Minibinder designs against an archaeal 5-formyltetrahydrofolate cyclo-ligase

The target is 5-formyltetrahydrofolate cyclo-ligase from Candidatus Woesearchaeota archaeon.

Target sequence: MKSKIRTQLLERRSVLTDKEIQAKSEIIIAKLEELLEFKSAKNILTYVSFNNEVDTHPLIKKYLITKSKSIIVPKVIGERLRLFKITSFSDLKAGKSNILEPVNGEEFVSDKLTISDLILVPGIAFDKEKNRIGYGKGYYDKLLKTTRAKKIALAFDLQIAEKIPAEEHDVQVDKIITEKSIIE

Starting binder sequence: SEQRRELLIILYEMKFQLILMIHRAEEIRDRAREDGSEYEGIAQEIVETLEPMLRSVRALIDRLLQ

Predicted structure:
Amino acid sequence: MKSKIRTQLLERRSVLTDKEIQAKSEIIIAKLEELLEFKSAKNILTYVSFNNEVDTHPLIKKYLITKSKSIIVPKVIGERLRLFKITSFSDLKAGKSNILEPVNGEEFVSDKLTISDLILVPGIAFDKEKNRIGYGKGYYDKLLKTTRAKKIALAFDLQIAEKIPAEEHDVQVDKIITEKSIIE
Amino acid sequence: SEQRRELLIILYEMKFQLILMIHRAEEIRDRAREDGSEYEGIAQEIVETLEPMLRSVRALIDRLLQ
Repeated sequence: MKSKIRTQLLERRSVLTDKEIQAKSEIIIAKLEELLEFKSAKNILTYVSFNNEVDTHPLIKKYLITKSKSIIVPKVIGERLRLFKITSFSDLKAGKSNILEPVNGEEFVSDKLTISDLILVPGIAFDKEKNRIGYGKGYYDKLLKTTRAKKIALAFDLQIAEKIPAEEHDVQVDKIITEKSIIE
Repeated sequence: SEQRRELLIILYEMKFQLILMIHRAEEIRDRAREDGSEYEGIAQEIVETLEPMLRSVRALIDRLLQ
């Protein structure tokens, strides 16, 4: 059952120290930055990491400084993710759940994402067939259906499960990057 | 400033490359250890050469972001 897998993998992830999260995340982001599809992408849609997720804050800060790529971040509004292009890290403020979300920025229409752009996808668990278990609200499944951008999951190796039950409406990612491997 | 941004671009590229090279050297070292290969020592020396450079690059980035 997905809920049992979700609980188990959240517990596994909770044992990582802040130092381990930072070190593993640096490797994951470096592997991402080495990819040709990352180098060529103009728009990066990325989650803003929270708790024990793969840390995207350094990536976000880097590209806001270097300005070589546009950074687009999501915000839950109603029952869906709306997207915002930000130009400064200060455009992000803690919302109701203490998760950083855009309070400034130009709303970005997902139709502008092309096959040459990237979406960085969070999750609780993944498998080698590139299925994922998210936090249970389906926001990313709805978003991923609407775009042709390359879907790259960032995960720690300990989040890779043997088998995730896939449902008809679930959307697979195109790649999973961990500190130990790339699954494609 | 423009100069600050230009220096940060250099430093971020150095950081990215150093992280990858250290990680690759560590993978080689670990496989060499498991295999009993003669190359474990050289791989470890590469890690020890690159780690101080990464520390310096991080410190420079921190100073510029201050």

All structures and outcomes here are computed, and statements about binding reflect the predicted quality of the interface, with no experiment behind them.

Design 1. With phenylalanine in place of Tyr12, in the binder's first helix, predicted affinity increases. Tyrosine rests against the target's Lys62, while phenylalanine also reaches Ile65 and Thr66. Losing the hydroxyl probably lets the ring settle against these nonpolar side-chain surfaces. This design becomes the reference, the best so far and the basis for further replacements.

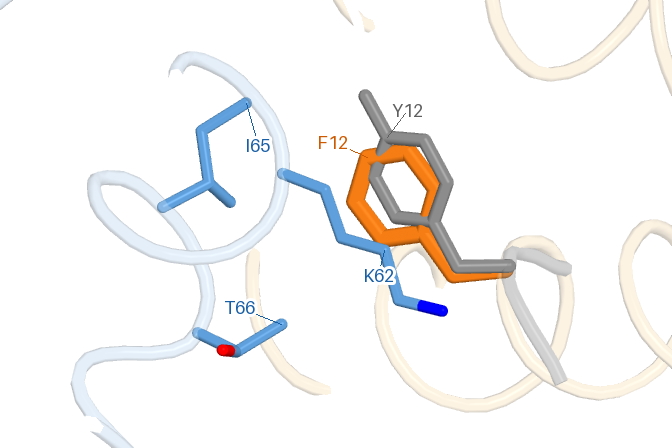
Phenylalanine in place of Tyr12 near Lys62, Ile65 and Thr66, with the old side chain gray, the new one orange and target residues blue. In every panel, a dashed line is a polar contact in that particular model; a bond that most other predictions lack is treated as absent in the text.

Design 2. Glutamate in place of His23, in the first helix, is strongly disfavored by the calculation. Histidine lies against the target's Ile27 and Lys31 and hydrogen-bonds to the lysine. The variant has no reliable docked arrangement, perhaps because a carboxylate is a poor substitute for a ring beside isoleucine.

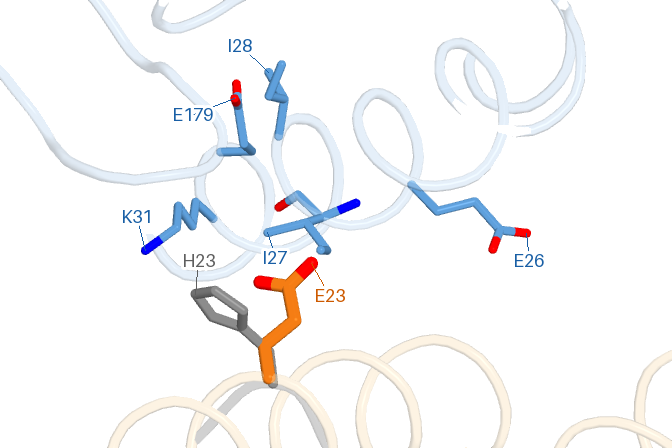
Glutamate in place of His23, overlaid on the reference pose, with the target's Ile27, Lys31 and Glu179.

Design 3. Serine in place of Leu8, together with leucine in place of Phe12, sharply decreases predicted affinity. In the reference, both first-helix residues touch the target's Ile65, and Phe12 also meets Lys62 and Thr66. The variant cannot be placed with confidence. Both replacements remove nonpolar surface, but their effects cannot be separated.

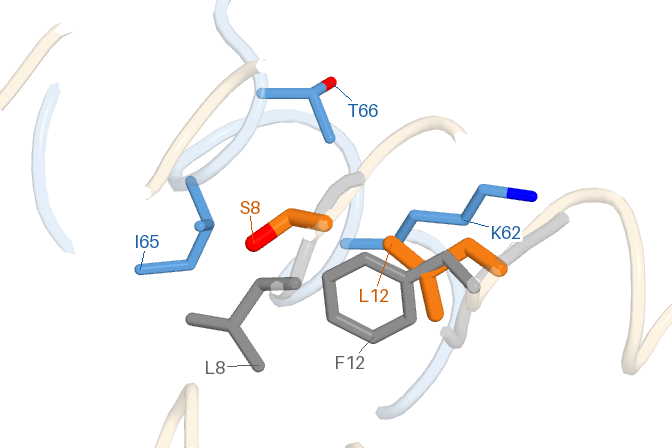
Serine in place of Leu8 and leucine in place of Phe12, by the target's Lys62, Ile65 and Thr66.

Design 4. With tyrosine in place of Leu20, predicted affinity decreases steeply. This first-helix leucine sits against the target's Ala30 and Glu34, and no dependable pose emerges without it. A rigid ring may fit poorly so close to the target helix.

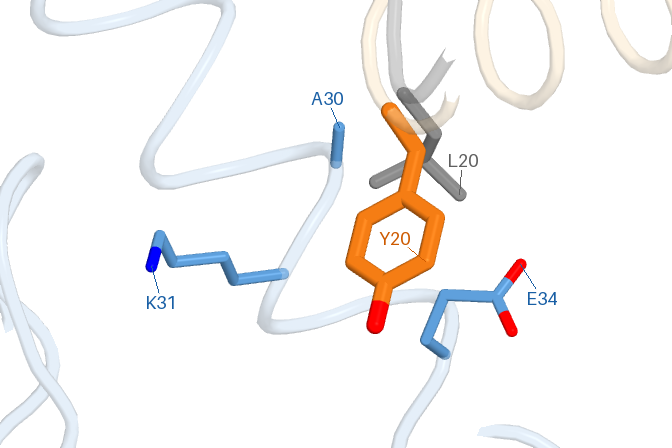
Tyrosine in place of Leu20, with the target's Ala30, Lys31 and Glu34.

Design 5. Tyrosine in place of Leu8 and glutamine in place of Arg58 are, as a pair, heavily disfavored by the calculation. Leu8 covers the target's Ile65, and Arg58, in the second helix, forms a salt bridge with the target's Glu26. The variant's position is uncertain; the added bulk, the lost charge or both could be responsible.

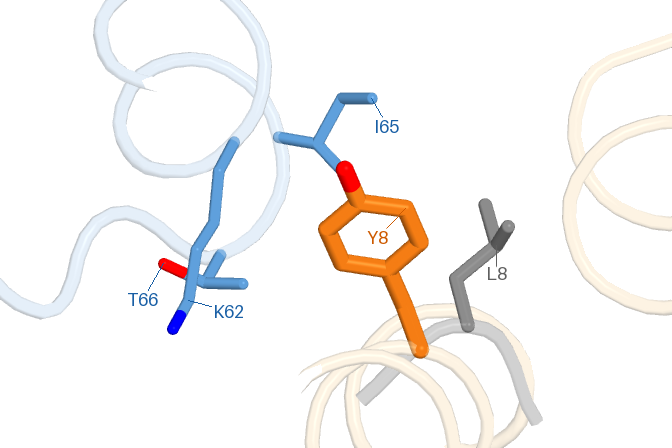
Tyrosine in place of Leu8, near the target's Lys62, Ile65 and Thr66.

Design 6. Methionine in place of Ile19, in the first helix, greatly decreases predicted affinity. Isoleucine nestles against the target's Glu26 and Ala30, whereas the variant has no convincing pose. Methionine is also nonpolar, so the compact, branched shape of isoleucine seems to matter.

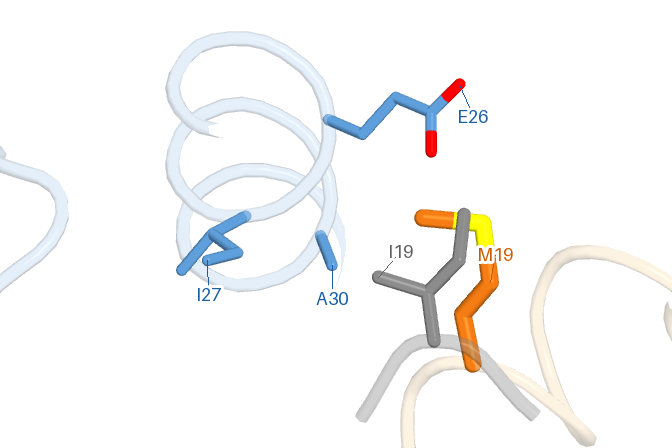
Methionine in place of Ile19, with the target's Glu26, Ile27 and Ala30.

Design 7. Phenylalanine in place of Arg5, near the start of the first helix, is strongly disfavored by the calculation. Arginine hydrogen-bonds to the backbone of the target's Thr66, which a phenyl ring cannot do. That loss may explain why the model finds no reliable placement.

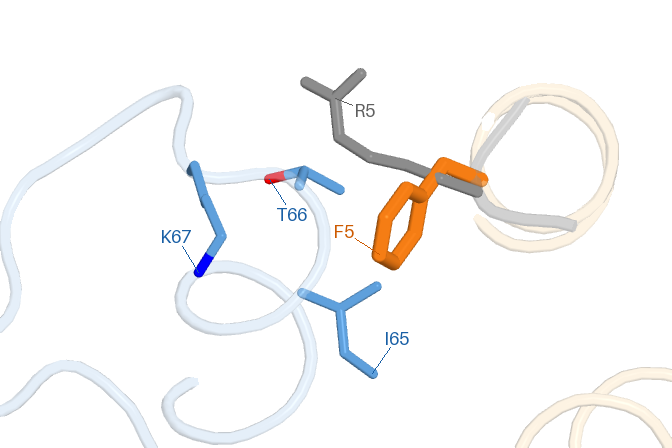
Phenylalanine in place of Arg5, beside the target's Ile65, Thr66 and Lys67.

Design 8. With lysine in place of Arg5 and valine in place of the binder's Leu65, predicted affinity decreases. Lysine touches the target's Thr66 but lacks the backbone hydrogen bond. At the end of the second helix, valine only grazes the target's Ile65, as leucine does. The missing bond is the likelier cause, though neither replacement is tested alone.

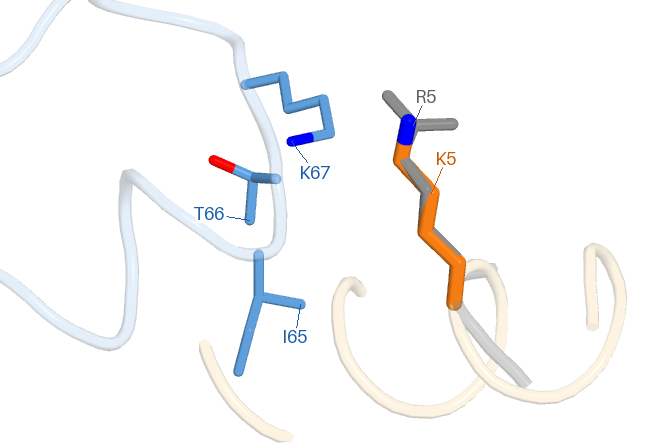
Lysine in place of Arg5, beside the target's Ile65, Thr66 and Lys67.

Design 9. Aspartate in place of His23 is disfavored by the calculation, though less severely than glutamate. It forms a salt bridge with the target's Lys31 but gives up histidine's contact with Ile27. The charge pair apparently does not make up for losing the ring.

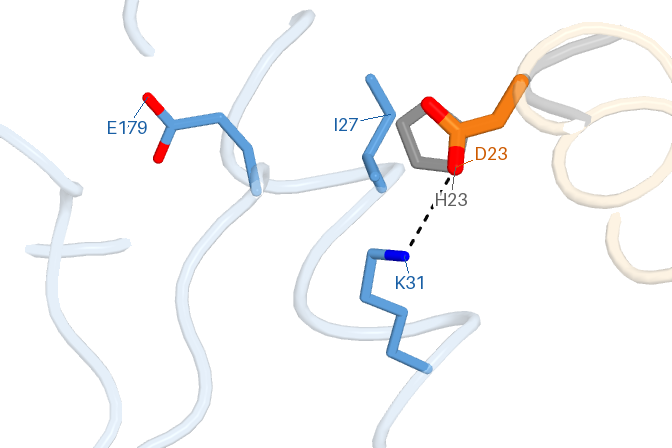
Aspartate in place of His23, with the target's Ile27, Lys31 and Glu179.

Design 10. With serine in place of Glu38 and lysine in place of Leu54, both in the second helix, predicted affinity increases. Neither residue at position 38 has a lasting target contact. Leu54 has none either, but Lys54 forms a salt bridge with the target's Glu26. This plausibly explains the gain, although a contribution from serine cannot be excluded. Both replacements enter the reference.

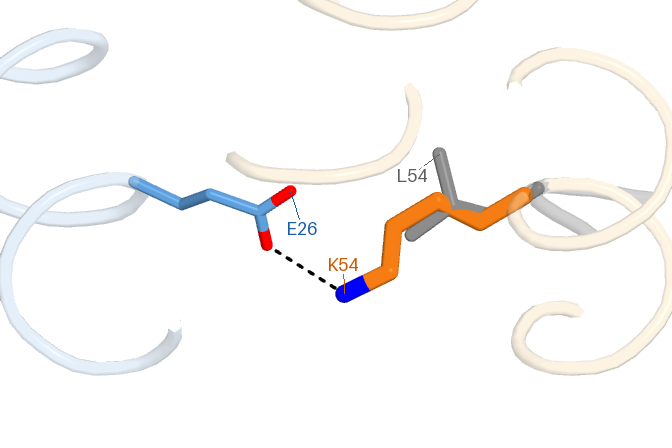
Lysine in place of Leu54, with the target's Glu26.

Design 11. Lysine in place of Phe16, midway along the first helix, is favored by the calculation. Phenylalanine lies across the target's Ala30, Glu33 and Glu34. Lysine keeps the Ala30 and Glu33 contacts and forms a salt bridge with Glu34, which probably suits this acidic patch better. Elsewhere, the binder's Leu20 gains contact with the target's Lys31, His23 leaves Lys31 to hydrogen-bond with the target's Glu179 backbone, and Lys15 loses its salt bridge to the target's Glu26. This is the new reference.

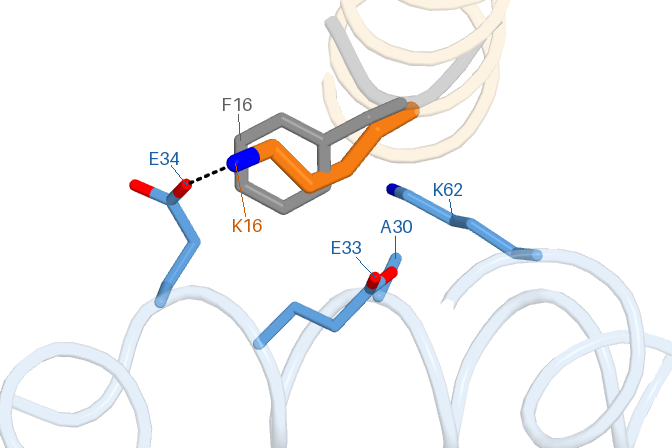
Lysine in place of Phe16, with the target's Ala30, Glu33, Glu34 and Lys62.

Design 12. Proline in place of Lys54, combined with phenylalanine in place of the binder's Leu65, sharply decreases predicted affinity. Proline gives up the salt bridge to the target's Glu26 and may distort the second helix. Phe65 makes fuller contact with the target's Ile65, and Lys15 regains Glu26, but Phe12 loses the target's Ile65 and Ile19 loses its Ala30. Either replacement could contribute.

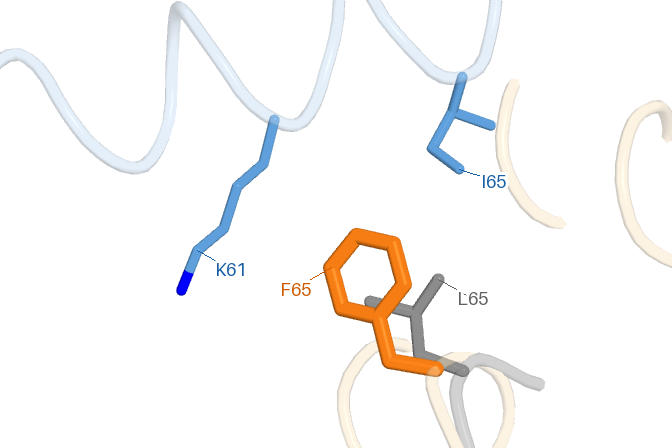
Phenylalanine in place of the binder's Leu65, with the target's Lys61 and Ile65.

Design 13. With leucine in place of Phe12 and methionine in place of Ile19, predicted affinity decreases greatly. Leucine reaches only the target's Lys62, leaving Ile65 and Thr66, while methionine retains Glu26, Ile27 and Ala30. The binder also loses the Arg5 hydrogen bond, the Lys54 salt bridge and Leu20's contact with Lys31. Methionine alone is already disfavored in design 6, so leucine's share is unclear.

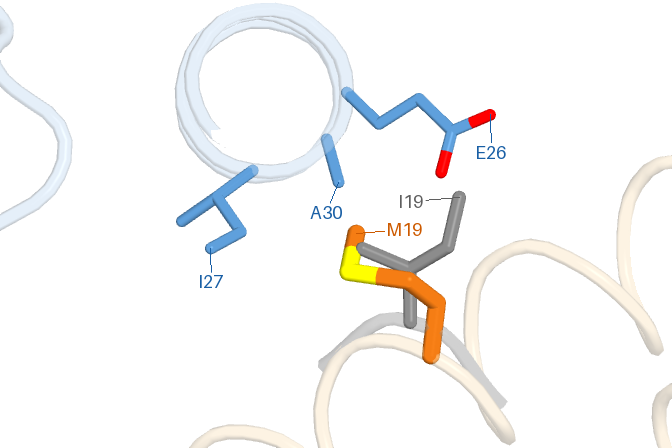
Methionine in place of Ile19, against the target's Glu26, Ile27 and Ala30.

Design 14. Lysine in place of Leu8 is heavily disfavored by the calculation. Leucine's contact with the target's Ile65 gives way to an unresolved binding pose. This single replacement suggests that the spot needs a nonpolar partner.

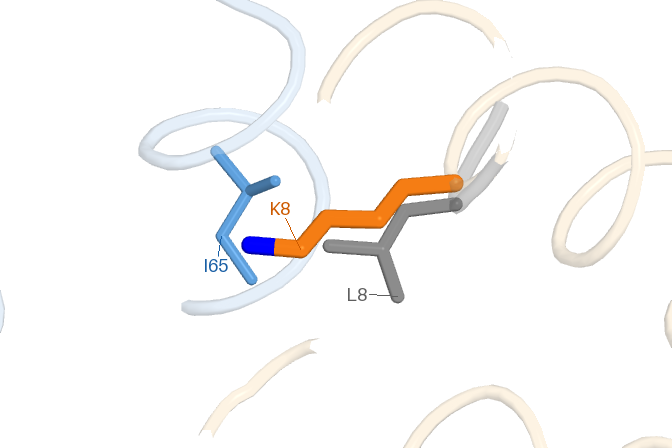
Lysine in place of Leu8, near the target's Ile65.

Design 15. With lysine in place of Ile19, predicted affinity decreases steeply. Lysine still touches the target's Glu26 and Ile27 and adds a salt bridge to Glu26, but it loses Ala30, and the binder's Leu20 loses the target's Lys31. As with methionine, a long, flexible chain seems unable to reproduce isoleucine's fit.

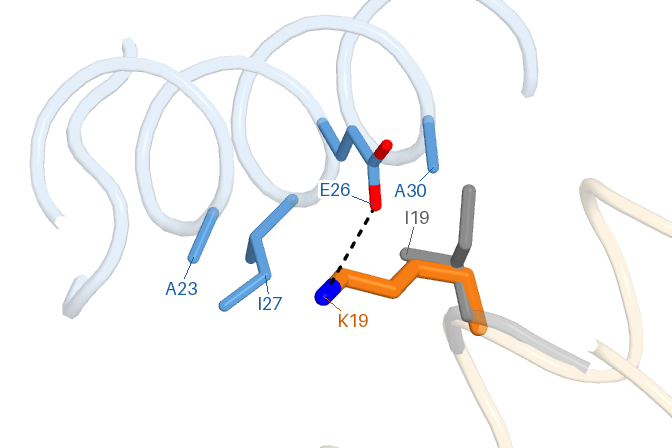
Lysine in place of Ile19, with the target's Ala23, Glu26, Ile27 and Ala30.

Design 16. Histidine in place of Leu20 is strongly disfavored by the calculation. It keeps the target's Ala30 and Glu34 and hydrogen-bonds to the Ala30 backbone, but loses Lys31. The binder's His23 also loses its bond to the target's Glu179. Taken with tyrosine, this suggests that polar rings fit here less well than leucine.

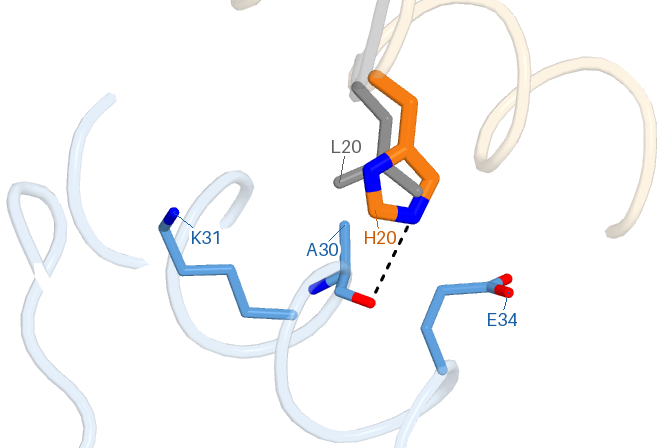
Histidine in place of Leu20, with the target's Ala30, Lys31 and Glu34.

Design 17. Arginine in place of Phe12 greatly decreases predicted affinity. The ring spans the target's Lys62, Ile65 and Thr66, and without it the binder has no trustworthy pose. Arginine probably covers this surface poorly and may be repelled by Lys62.

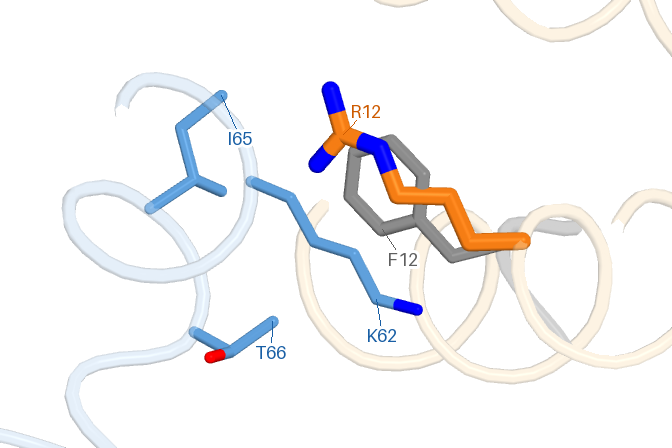
Arginine in place of Phe12, with the target's Lys62, Ile65 and Thr66.

The best design overall is design 11, which carries Phe12, Lys16, Ser38 and Lys54. Its interface is confidently modelled, and its predicted affinity is far above that of the starting binder.

Final binder sequence: SEQRRELLIILFEMKKQLILMIHRAEEIRDRAREDGSSYEGIAQEIVETLEPMKRSVRALIDRLLQ

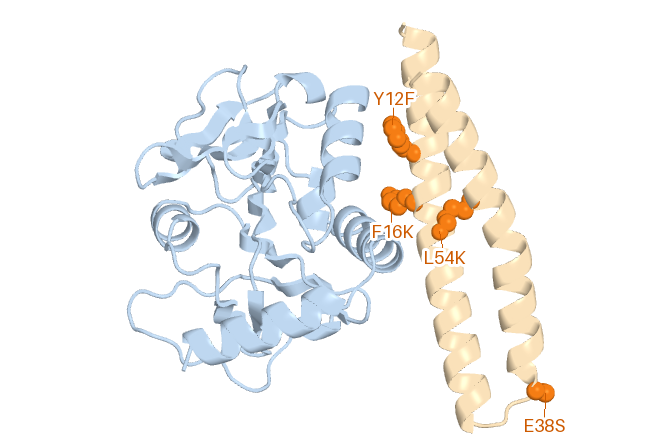
The final complex, with the target pale blue, the binder pale orange and side chains that differ from the start as orange spheres.

Against this target, the predictions favor a binder whose first helix carries most of the interface. Around the target's Lys62, Ile65 and Thr66, they favor nonpolar Leu8 and Phe12, with Arg5 donating a hydrogen bond to the Thr66 backbone; Ile9 also contacts Thr66 but is never varied. Along the target's Ile27, Ala30 and Lys31, they favor compact, aliphatic Ile19 and Leu20, followed by His23, which touches Ile27 and bonds to the Glu179 backbone.

Positive charge is favored where it faces the target's glutamates without displacing these residues: Lys16 at Glu34 and, on evidence from paired replacements only, Lys54 and Arg58 at Glu26. The binder's Glu13 remains near the target's Glu34, a possible repulsion left untested.

The calculations argue against positive charge at binder positions 8, 12 and 19, methionine at 19, polar rings at 20, acids at 23 and phenylalanine at 5. Proline in the second helix is also suspect. At positions 19, 20 and 23, a new salt bridge or hydrogen bond is not predicted to compensate for the close fit it replaces.